The target is a universal stress protein from Halobacteria.

Target sequence: MYDRILVPTDGSDCADLAVEHAINLADQYDAELHVLSVVDARDVSHSAPAISPQQVEQTLRERAESVVSDVADRAKDAGVADVVTAIEPGVPDDVVVDYASENDCDLIVMGTHGRTGLERYLLGSVTERTVRRSDVPVLTVRSHEEEAEEE

Starting 93-residue minibinder: RDEEIEKALEEVVKRLREKFKDKDVNVYAQMRDYEGPDGDKIGLVIITASNDDGPEFDFIFNRDKYFDDPEALIEQIEKAQELFFQLVELLLQ

A model of the two together, with the target as the first chain:
Amino acid sequence: MYDRILVPTDGSDCADLAVEHAINLADQYDAELHVLSVVDARDVSHSAPAISPQQVEQTLRERAESVVSDVADRAKDAGVADVVTAIEPGVPDDVVVDYASENDCDLIVMGTHGRTGLERYLLGSVTERTVRRSDVPVLTVRSHEEEAEEE
Amino acid sequence: RDEEIEKALEEVVKRLREKFKDKDVNVYAQMRDYEGPDGDKIGLVIITASNDDGPEFDFIFNRDKYFDDPEALIEQIEKAQELFFQLVELLLQ
């Protein structure tokens, strides 16, 4: 059915919802689960002017390692036999699409934010750019509470 | 050619609705042009399942990637049926 499932995550609650379902699918299909965290280069340049850019990047990478390790532990506890973790620098949609292609992933599972500056669109900007470029289907997961309207 | 894709979507939606007919689950599908931020349009195939209190699942693919191989798109649509069987069980509990 599906052999290699990719779930990008930044540790947010939105991403965690997608992770929960990706784990369940990987267990059901006996698929390899790829857990990817992207270190956005723009976050490095804006994050902490009081310390060096190298220290900021190392801190973000260490946090990303903790995020993917936690997800991998959850996946193994749920019964997923093959879990691969990865941390890649770059622009999120580029990294996700390139990773899926390079690793022969056949499904991408993404969480979407319920409300952003783009709340009127069917797709968020990262999701839209991912779908546009992807050779494989994208499953999005969204909570109704995350779509609540502002006044 | 779009007729065969639309027929495959209708059959999957029909099967999913029948499977979950006694549950509070909404299933629908669409083929649509989606305009990106730069004005570029992409052809999307979307299958959606949701309920009032749970998450919404959207299975989305860029139809333009299958321009030369519409039978592969139909295969992906039919694989989506089994995917949604698993996911909708999670929606319900």

The site centers on the target strand V138–S143, which pairs with the binder's third strand. Binder helix 2 lies against target M1, Y2 and the N24–Y29 helical stretch, while the binder's first two strands and their loops meet target L122–D135. No binding is measured here; every structure and effect is a computed prediction. Each mutant is compared with the template, the best design so far.

## Mutant 1

Binding is evaluated for D38→F/G54→S/P55→L/L90→Y, which is predicted to help. In strand 3, L55 packs against target L17, H21 and S143, which proline only grazed. In helix 2, Y90 keeps leucine's contact with target N24, adds H21 and hydrogen-bonds to E20. F38 and S54 add little contact, so the longer reach at 55 and 90 is the likeliest benefit. This becomes the template.

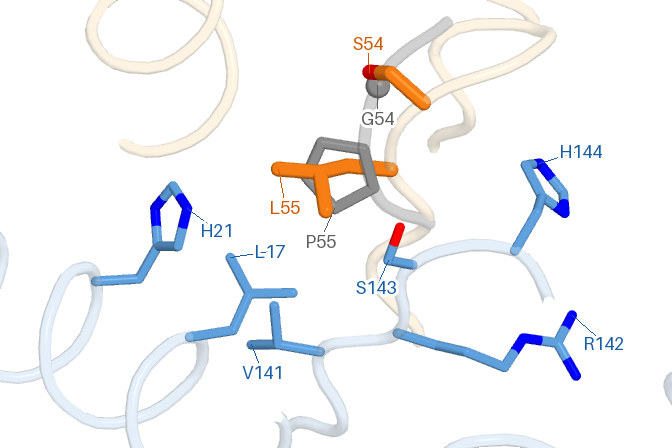
P55→L/G54→S near target L17, H21 and S143, with old side chains gray, new ones orange and target residues blue. These views use one predicted model apiece and draw its polar contacts as dashes; the text counts only contacts that most of the models share.

## Mutant 2

Next to the template, E82→Y/Q86→L is predicted to bind better. Y82 rests on target Y29, which glutamate scarcely reached, and L86 adds target L25 to glutamine's contacts with Q28 and Y29. Less polar side chains probably suit this largely hydrophobic patch opposite helix 2. Both are carried forward.

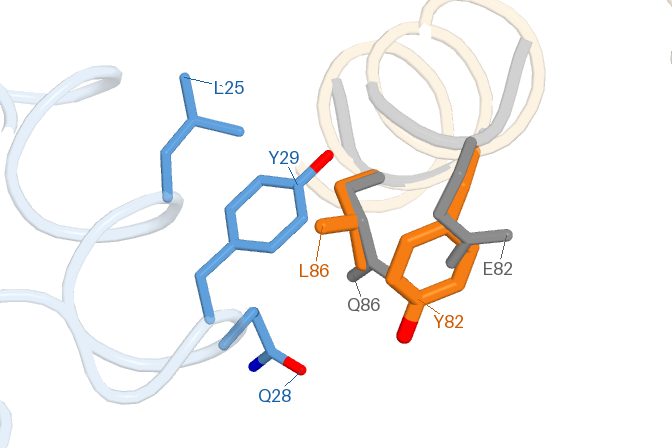
Q86→L/E82→Y beside target L25, Q28 and Y29.

## Mutant 3

Introducing E56→R/Y82→F leaves predicted affinity about the same. R56 loses the salt bridge to target R142 but keeps the backbone pairing, and F82 still packs on target Y29. Neither the acid nor the hydroxyl seems essential. The template stays.

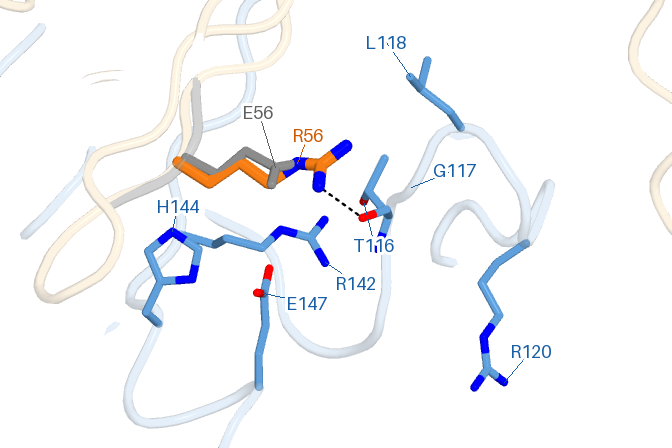
E56→R near target R142 and H144.

## Mutant 4

If D53→G/F61→A goes ahead, the template is expected to be outperformed. Loop position 53 remains marginal to target H144, and A61 gives up phenylalanine's packing on target P137. Elsewhere, binder Y34 and F38 gain hydrogen bonds to target E128, but mutant 3 gains these too without benefit, so contacts leave the result unexplained. This is the new template.

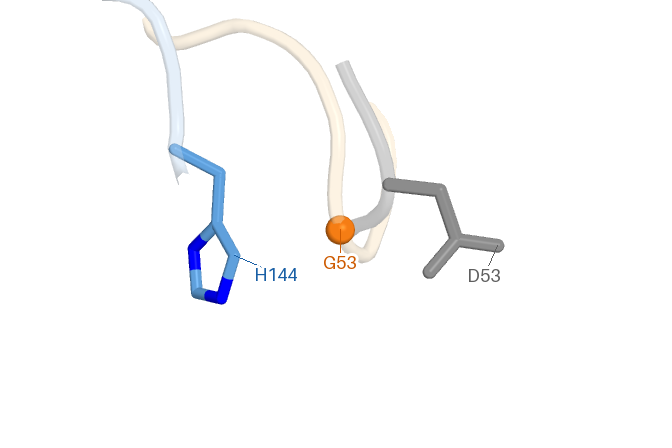
D53→G beside target H144.

## Mutant 5

Binding is evaluated for F38→W/I46→L, with little predicted effect. W38 abandons the loop's contacts with target S125, E128 and R129, while strand position 46 has no stable contact either way. The F38 contacts appear dispensable. The template is unchanged.

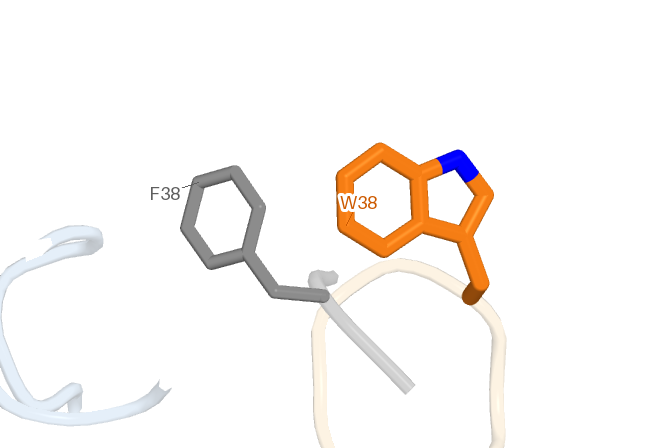
F38→W, with the old binder overlaid on the new pose and no target residue close enough to draw.

## Mutant 6

Compared with the template, L55→I/F59→E is predicted to bind far worse. I55 trades target L17 and S143 for V141. E59 still meets target P137, but puts a charge where an aromatic ring sat against nonpolar surface. Desolvating that charge may be costly, though the two strand substitutions cannot be separated. Neither is kept.

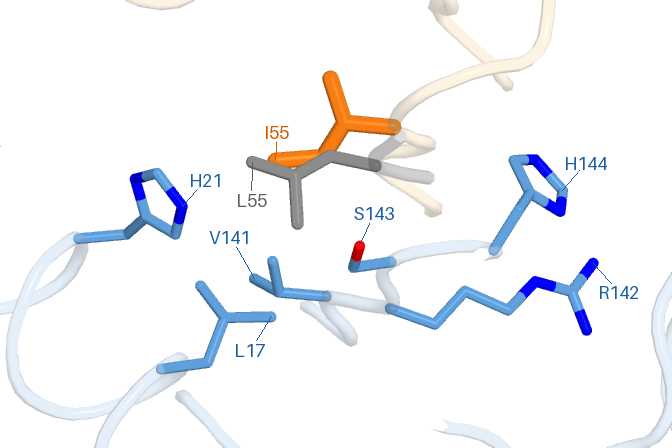
L55→I among target L17, H21, V141 and S143.

## Mutant 7

Introducing D40→Y/Y66→I/K79→I/Y90→A sharply lowers predicted affinity. Y40 swaps a backbone hydrogen bond to target R132 for packing, and I66 gains contact with target D135 and V136. I79 keeps target Y2 but loses lysine's hydrogen bond to the M1 backbone. A90 is too short to keep target E20 and H21. Weakening helix 2 at two points plausibly outweighs the loop contacts. The template stays.

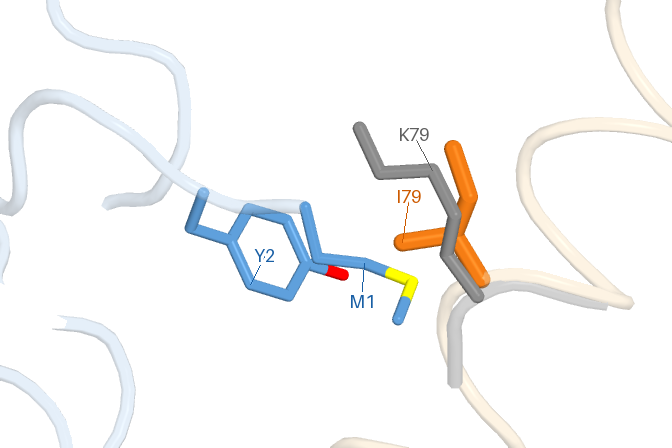
K79→I beside target M1 and Y2.

## Mutant 8

If F38→L/D40→Y/F57→Y/K65→L goes ahead, the template is expected to remain the better binder. L38 retains only part of phenylalanine's contacts, Y40 again loses the hydrogen bond to target R132, and Y57 adds one to target H21. L65 forfeits the salt bridge to target D135 and the hydrogen bond to the R133 backbone. This polar loop may suit lysine better than leucine.

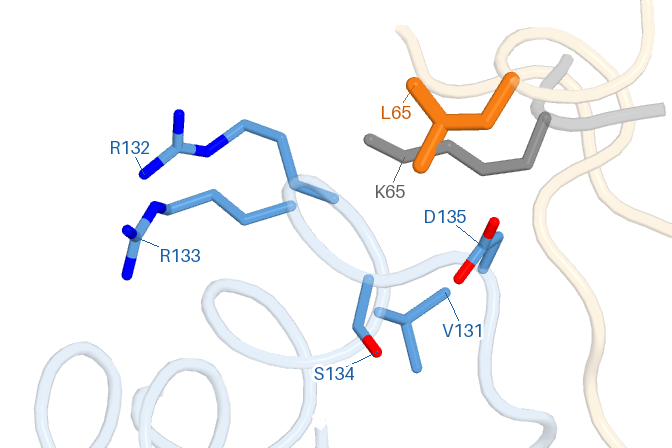
K65→L against target R133, S134 and D135.

## Mutant 9

Binding is evaluated for Y34→R/F38→H/K65→Q/L87→K, which is predicted to hurt greatly. R34 leaves target L123 and E128 for the Y121 backbone, H38 disengages, and Q65 loses the salt bridge to target D135. K87 hydrogen-bonds to target H21 and N24 but leaves L139, bringing charge to leucine's hydrophobic seat. Several of these could contribute, and none is kept.

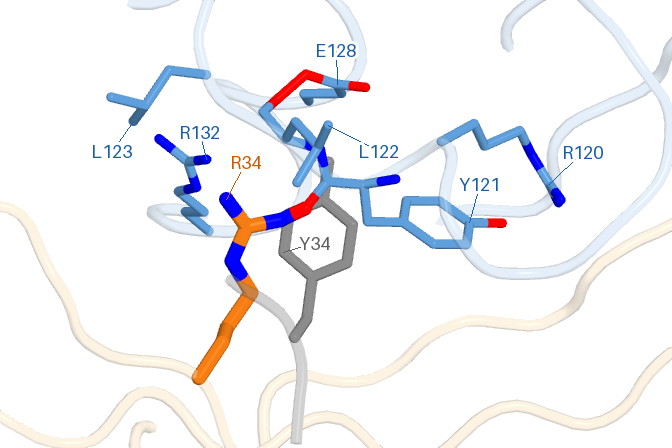
Y34→R near target Y121, L123 and E128.

## Mutant 10

Next to the template, Y34→F/D58→L is predicted to bind about equally well. Without its hydroxyl, F34 loses the hydrogen bonds to target L123 and E128 and packs on E119 and Y121 instead. L58 also meets target Y121 and preserves backbone pairing with T140. New packing may offset the lost bonds. The template stays.

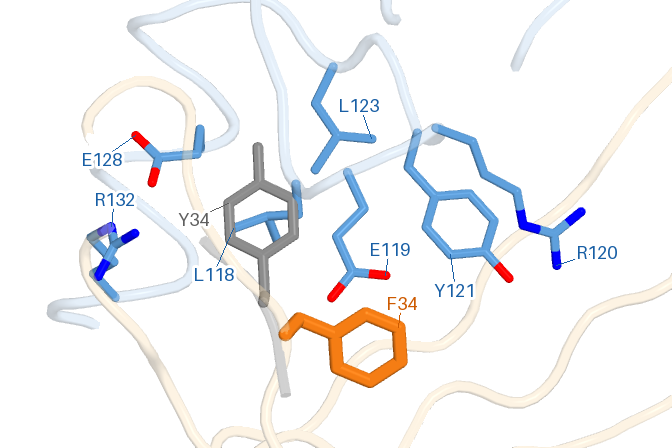
Y34→F near target E119, Y121, L123 and E128.

## Mutant 11

Introducing R32→F/L44→I roughly maintains predicted affinity. F32, where arginine had no stable contact, only brushes target L122. I44 remains marginal to target V131 and grazes L123. Both strand positions seem too peripheral to matter much, and the template is retained.

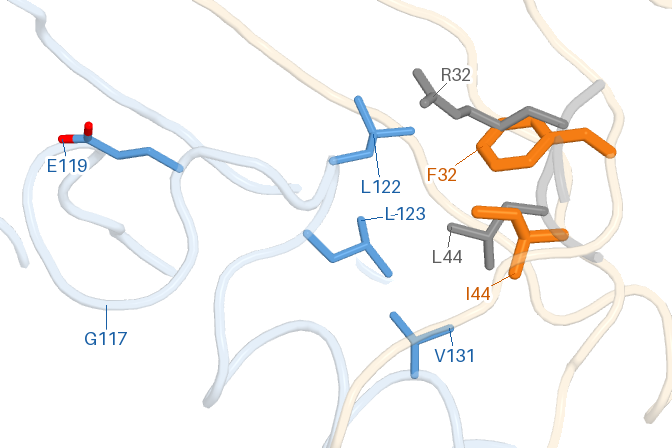
L44→I/R32→F near target L122, L123 and V131.

## Mutant 12

If E56→K/F59→L goes ahead, the template is expected to be roughly matched. K56, like arginine earlier, sacrifices the salt bridge to target R142 while preserving backbone pairing. L59 keeps target P137 and adds L139, suggesting this position need not be aromatic. Neither is carried forward.

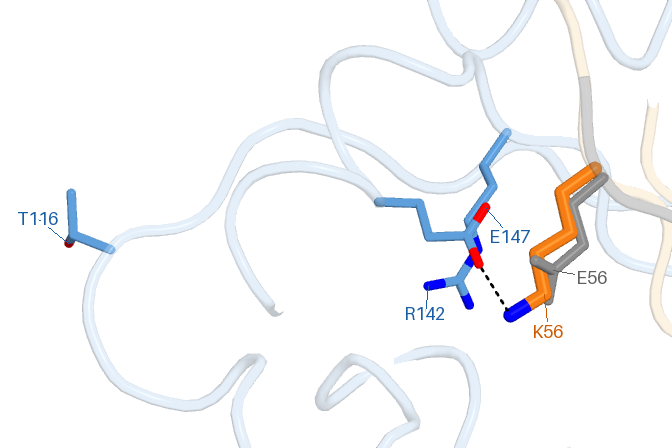
E56→K beside target R142.

## Mutant 13

Binding is evaluated for L83→F/L87→A, which is predicted to do substantial harm. A87 loses target L25 and L139 and hardly reaches H21. F83 covers those residues instead, but gives up target Y2 and the backbone hydrogen bond to Y29. The ring apparently cannot replace the leucine one helical turn away, and may itself fit poorly. The template stays.

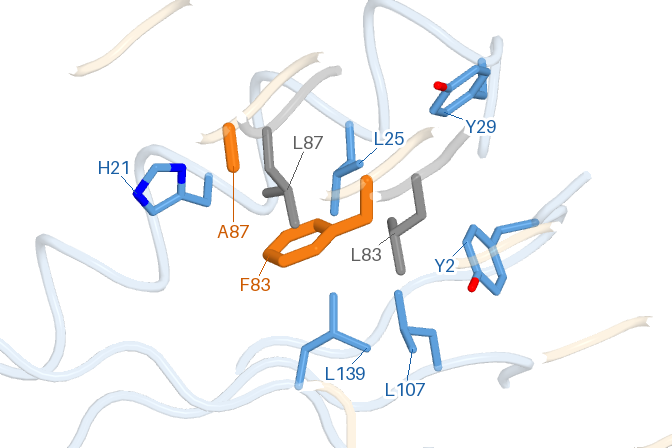
L83→F/L87→A among target Y2, H21, L25, Y29 and L139.

## Mutant 14

Against the template, R32→T/L83→A is predicted to bind about as well. Position 32 stays clear of the target. A83 loses packing on target Y2 and L25 but keeps its backbone hydrogen bond to Y29. Losing that packing seems cheap, so mutant 13 more likely suffers from shortening L87, crowding at 83, or both. The template is unchanged.

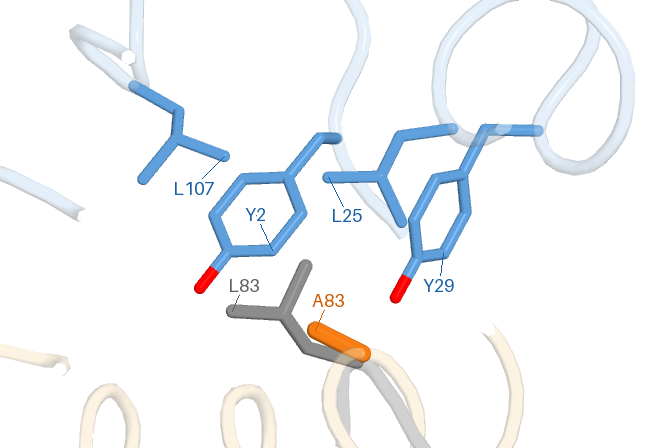
L83→A near target Y2, L25 and Y29.

## Mutant 15

Introducing I46→V/Y66→F/Y82→W/L86→F lowers predicted affinity. Position 46 remains out of contact, and F66 is as marginal to target D135 as tyrosine was. W82 loses target M1 and only skims Y29, while F86 keeps L25 and Q28 but loses Y29. The bulkier pair probably fits less well around that tyrosine. None is kept.

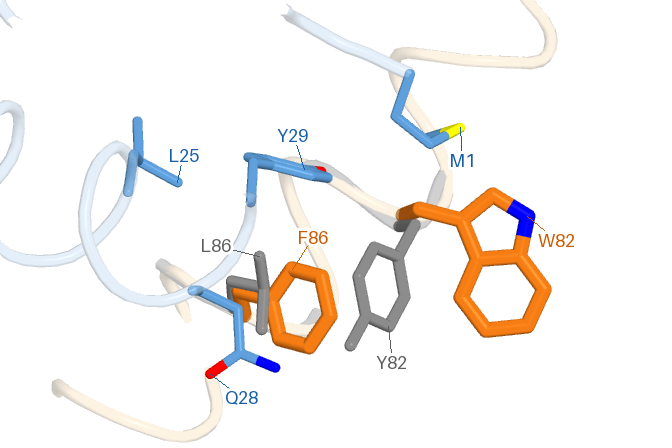
L86→F/Y82→W near target M1, L25, Q28 and Y29.

## Mutant 16

If P37→I/F59→I goes ahead, the template is expected to stay the stronger binder. I37 gains a backbone hydrogen bond to target E128, which proline only grazed, while I59 shifts from target P137 to L139. Since leucine keeps P137 and is tolerated, isoleucine's shape may be at fault, though removing the loop proline could also matter.

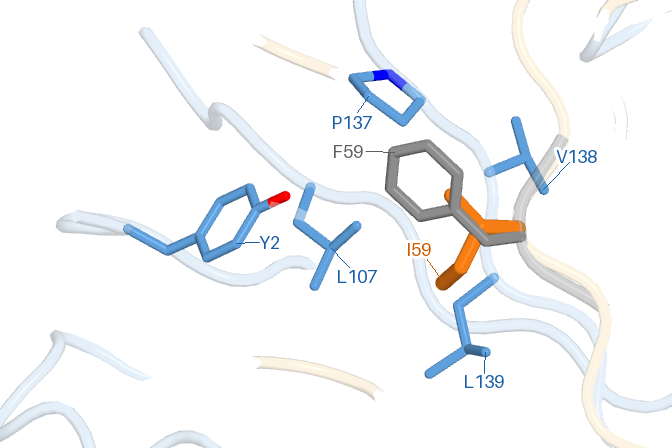
F59→I beside target P137 and L139.

## What the predictions favor

The best design is mutant 4, carrying D38→F/D53→G/G54→S/P55→L/F61→A/E82→Y/Q86→L/L90→Y. It is predicted to bind far better than the start, with a confidently modelled interface.

Final sequence: RDEEIEKALEEVVKRLREKFKDKDVNVYAQMRDYEGPFGDKIGLVIITASNDGSLEFDFIANRDKYFDDPEALIEQIEKAQYLFFLLVEYLLQ

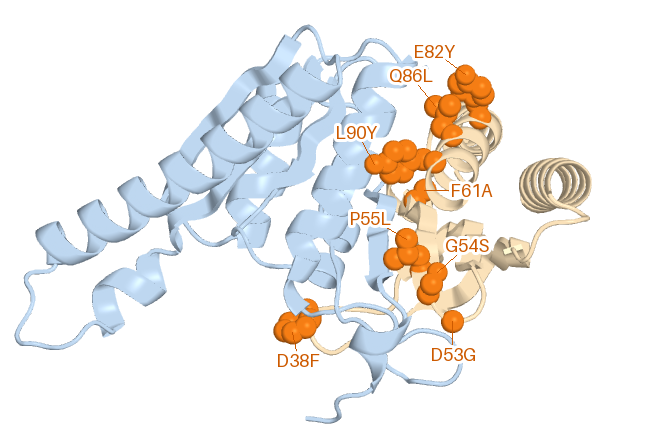
The final complex, with the target pale blue, the binder pale orange and side chains that differ from the start as orange spheres.

The predictions favor a binder strand whose backbone, at 54, 56, 58 and 60, pairs with target H144, R142, T140 and V138. Side chains at 56 and 58 can vary. Between them, the preferred residues are hydrophobic: L55 against target L17, F57 against H21 and V141, and phenylalanine or leucine at 59 against P137.

On binder helix 2, they favor tyrosine or phenylalanine at 82 and leucine at 86 around target Y29, L87 against target L25 and L139, and Y90 reaching target E20. Binder K79 and K65 supply polar contacts to target M1 and D135, and are best retained. Binder positions 32, 38, 44 and 46 look more forgiving, and 83 accepts alanine.

Substitutions mostly come in groups, so individual blame is inferred. With that caveat, the predictions argue against charge at 59 or 87, isoleucine at 55 or 59, alanine at 87 or 90, tyrosine at 40, and extra bulk at 82, 83 or 86.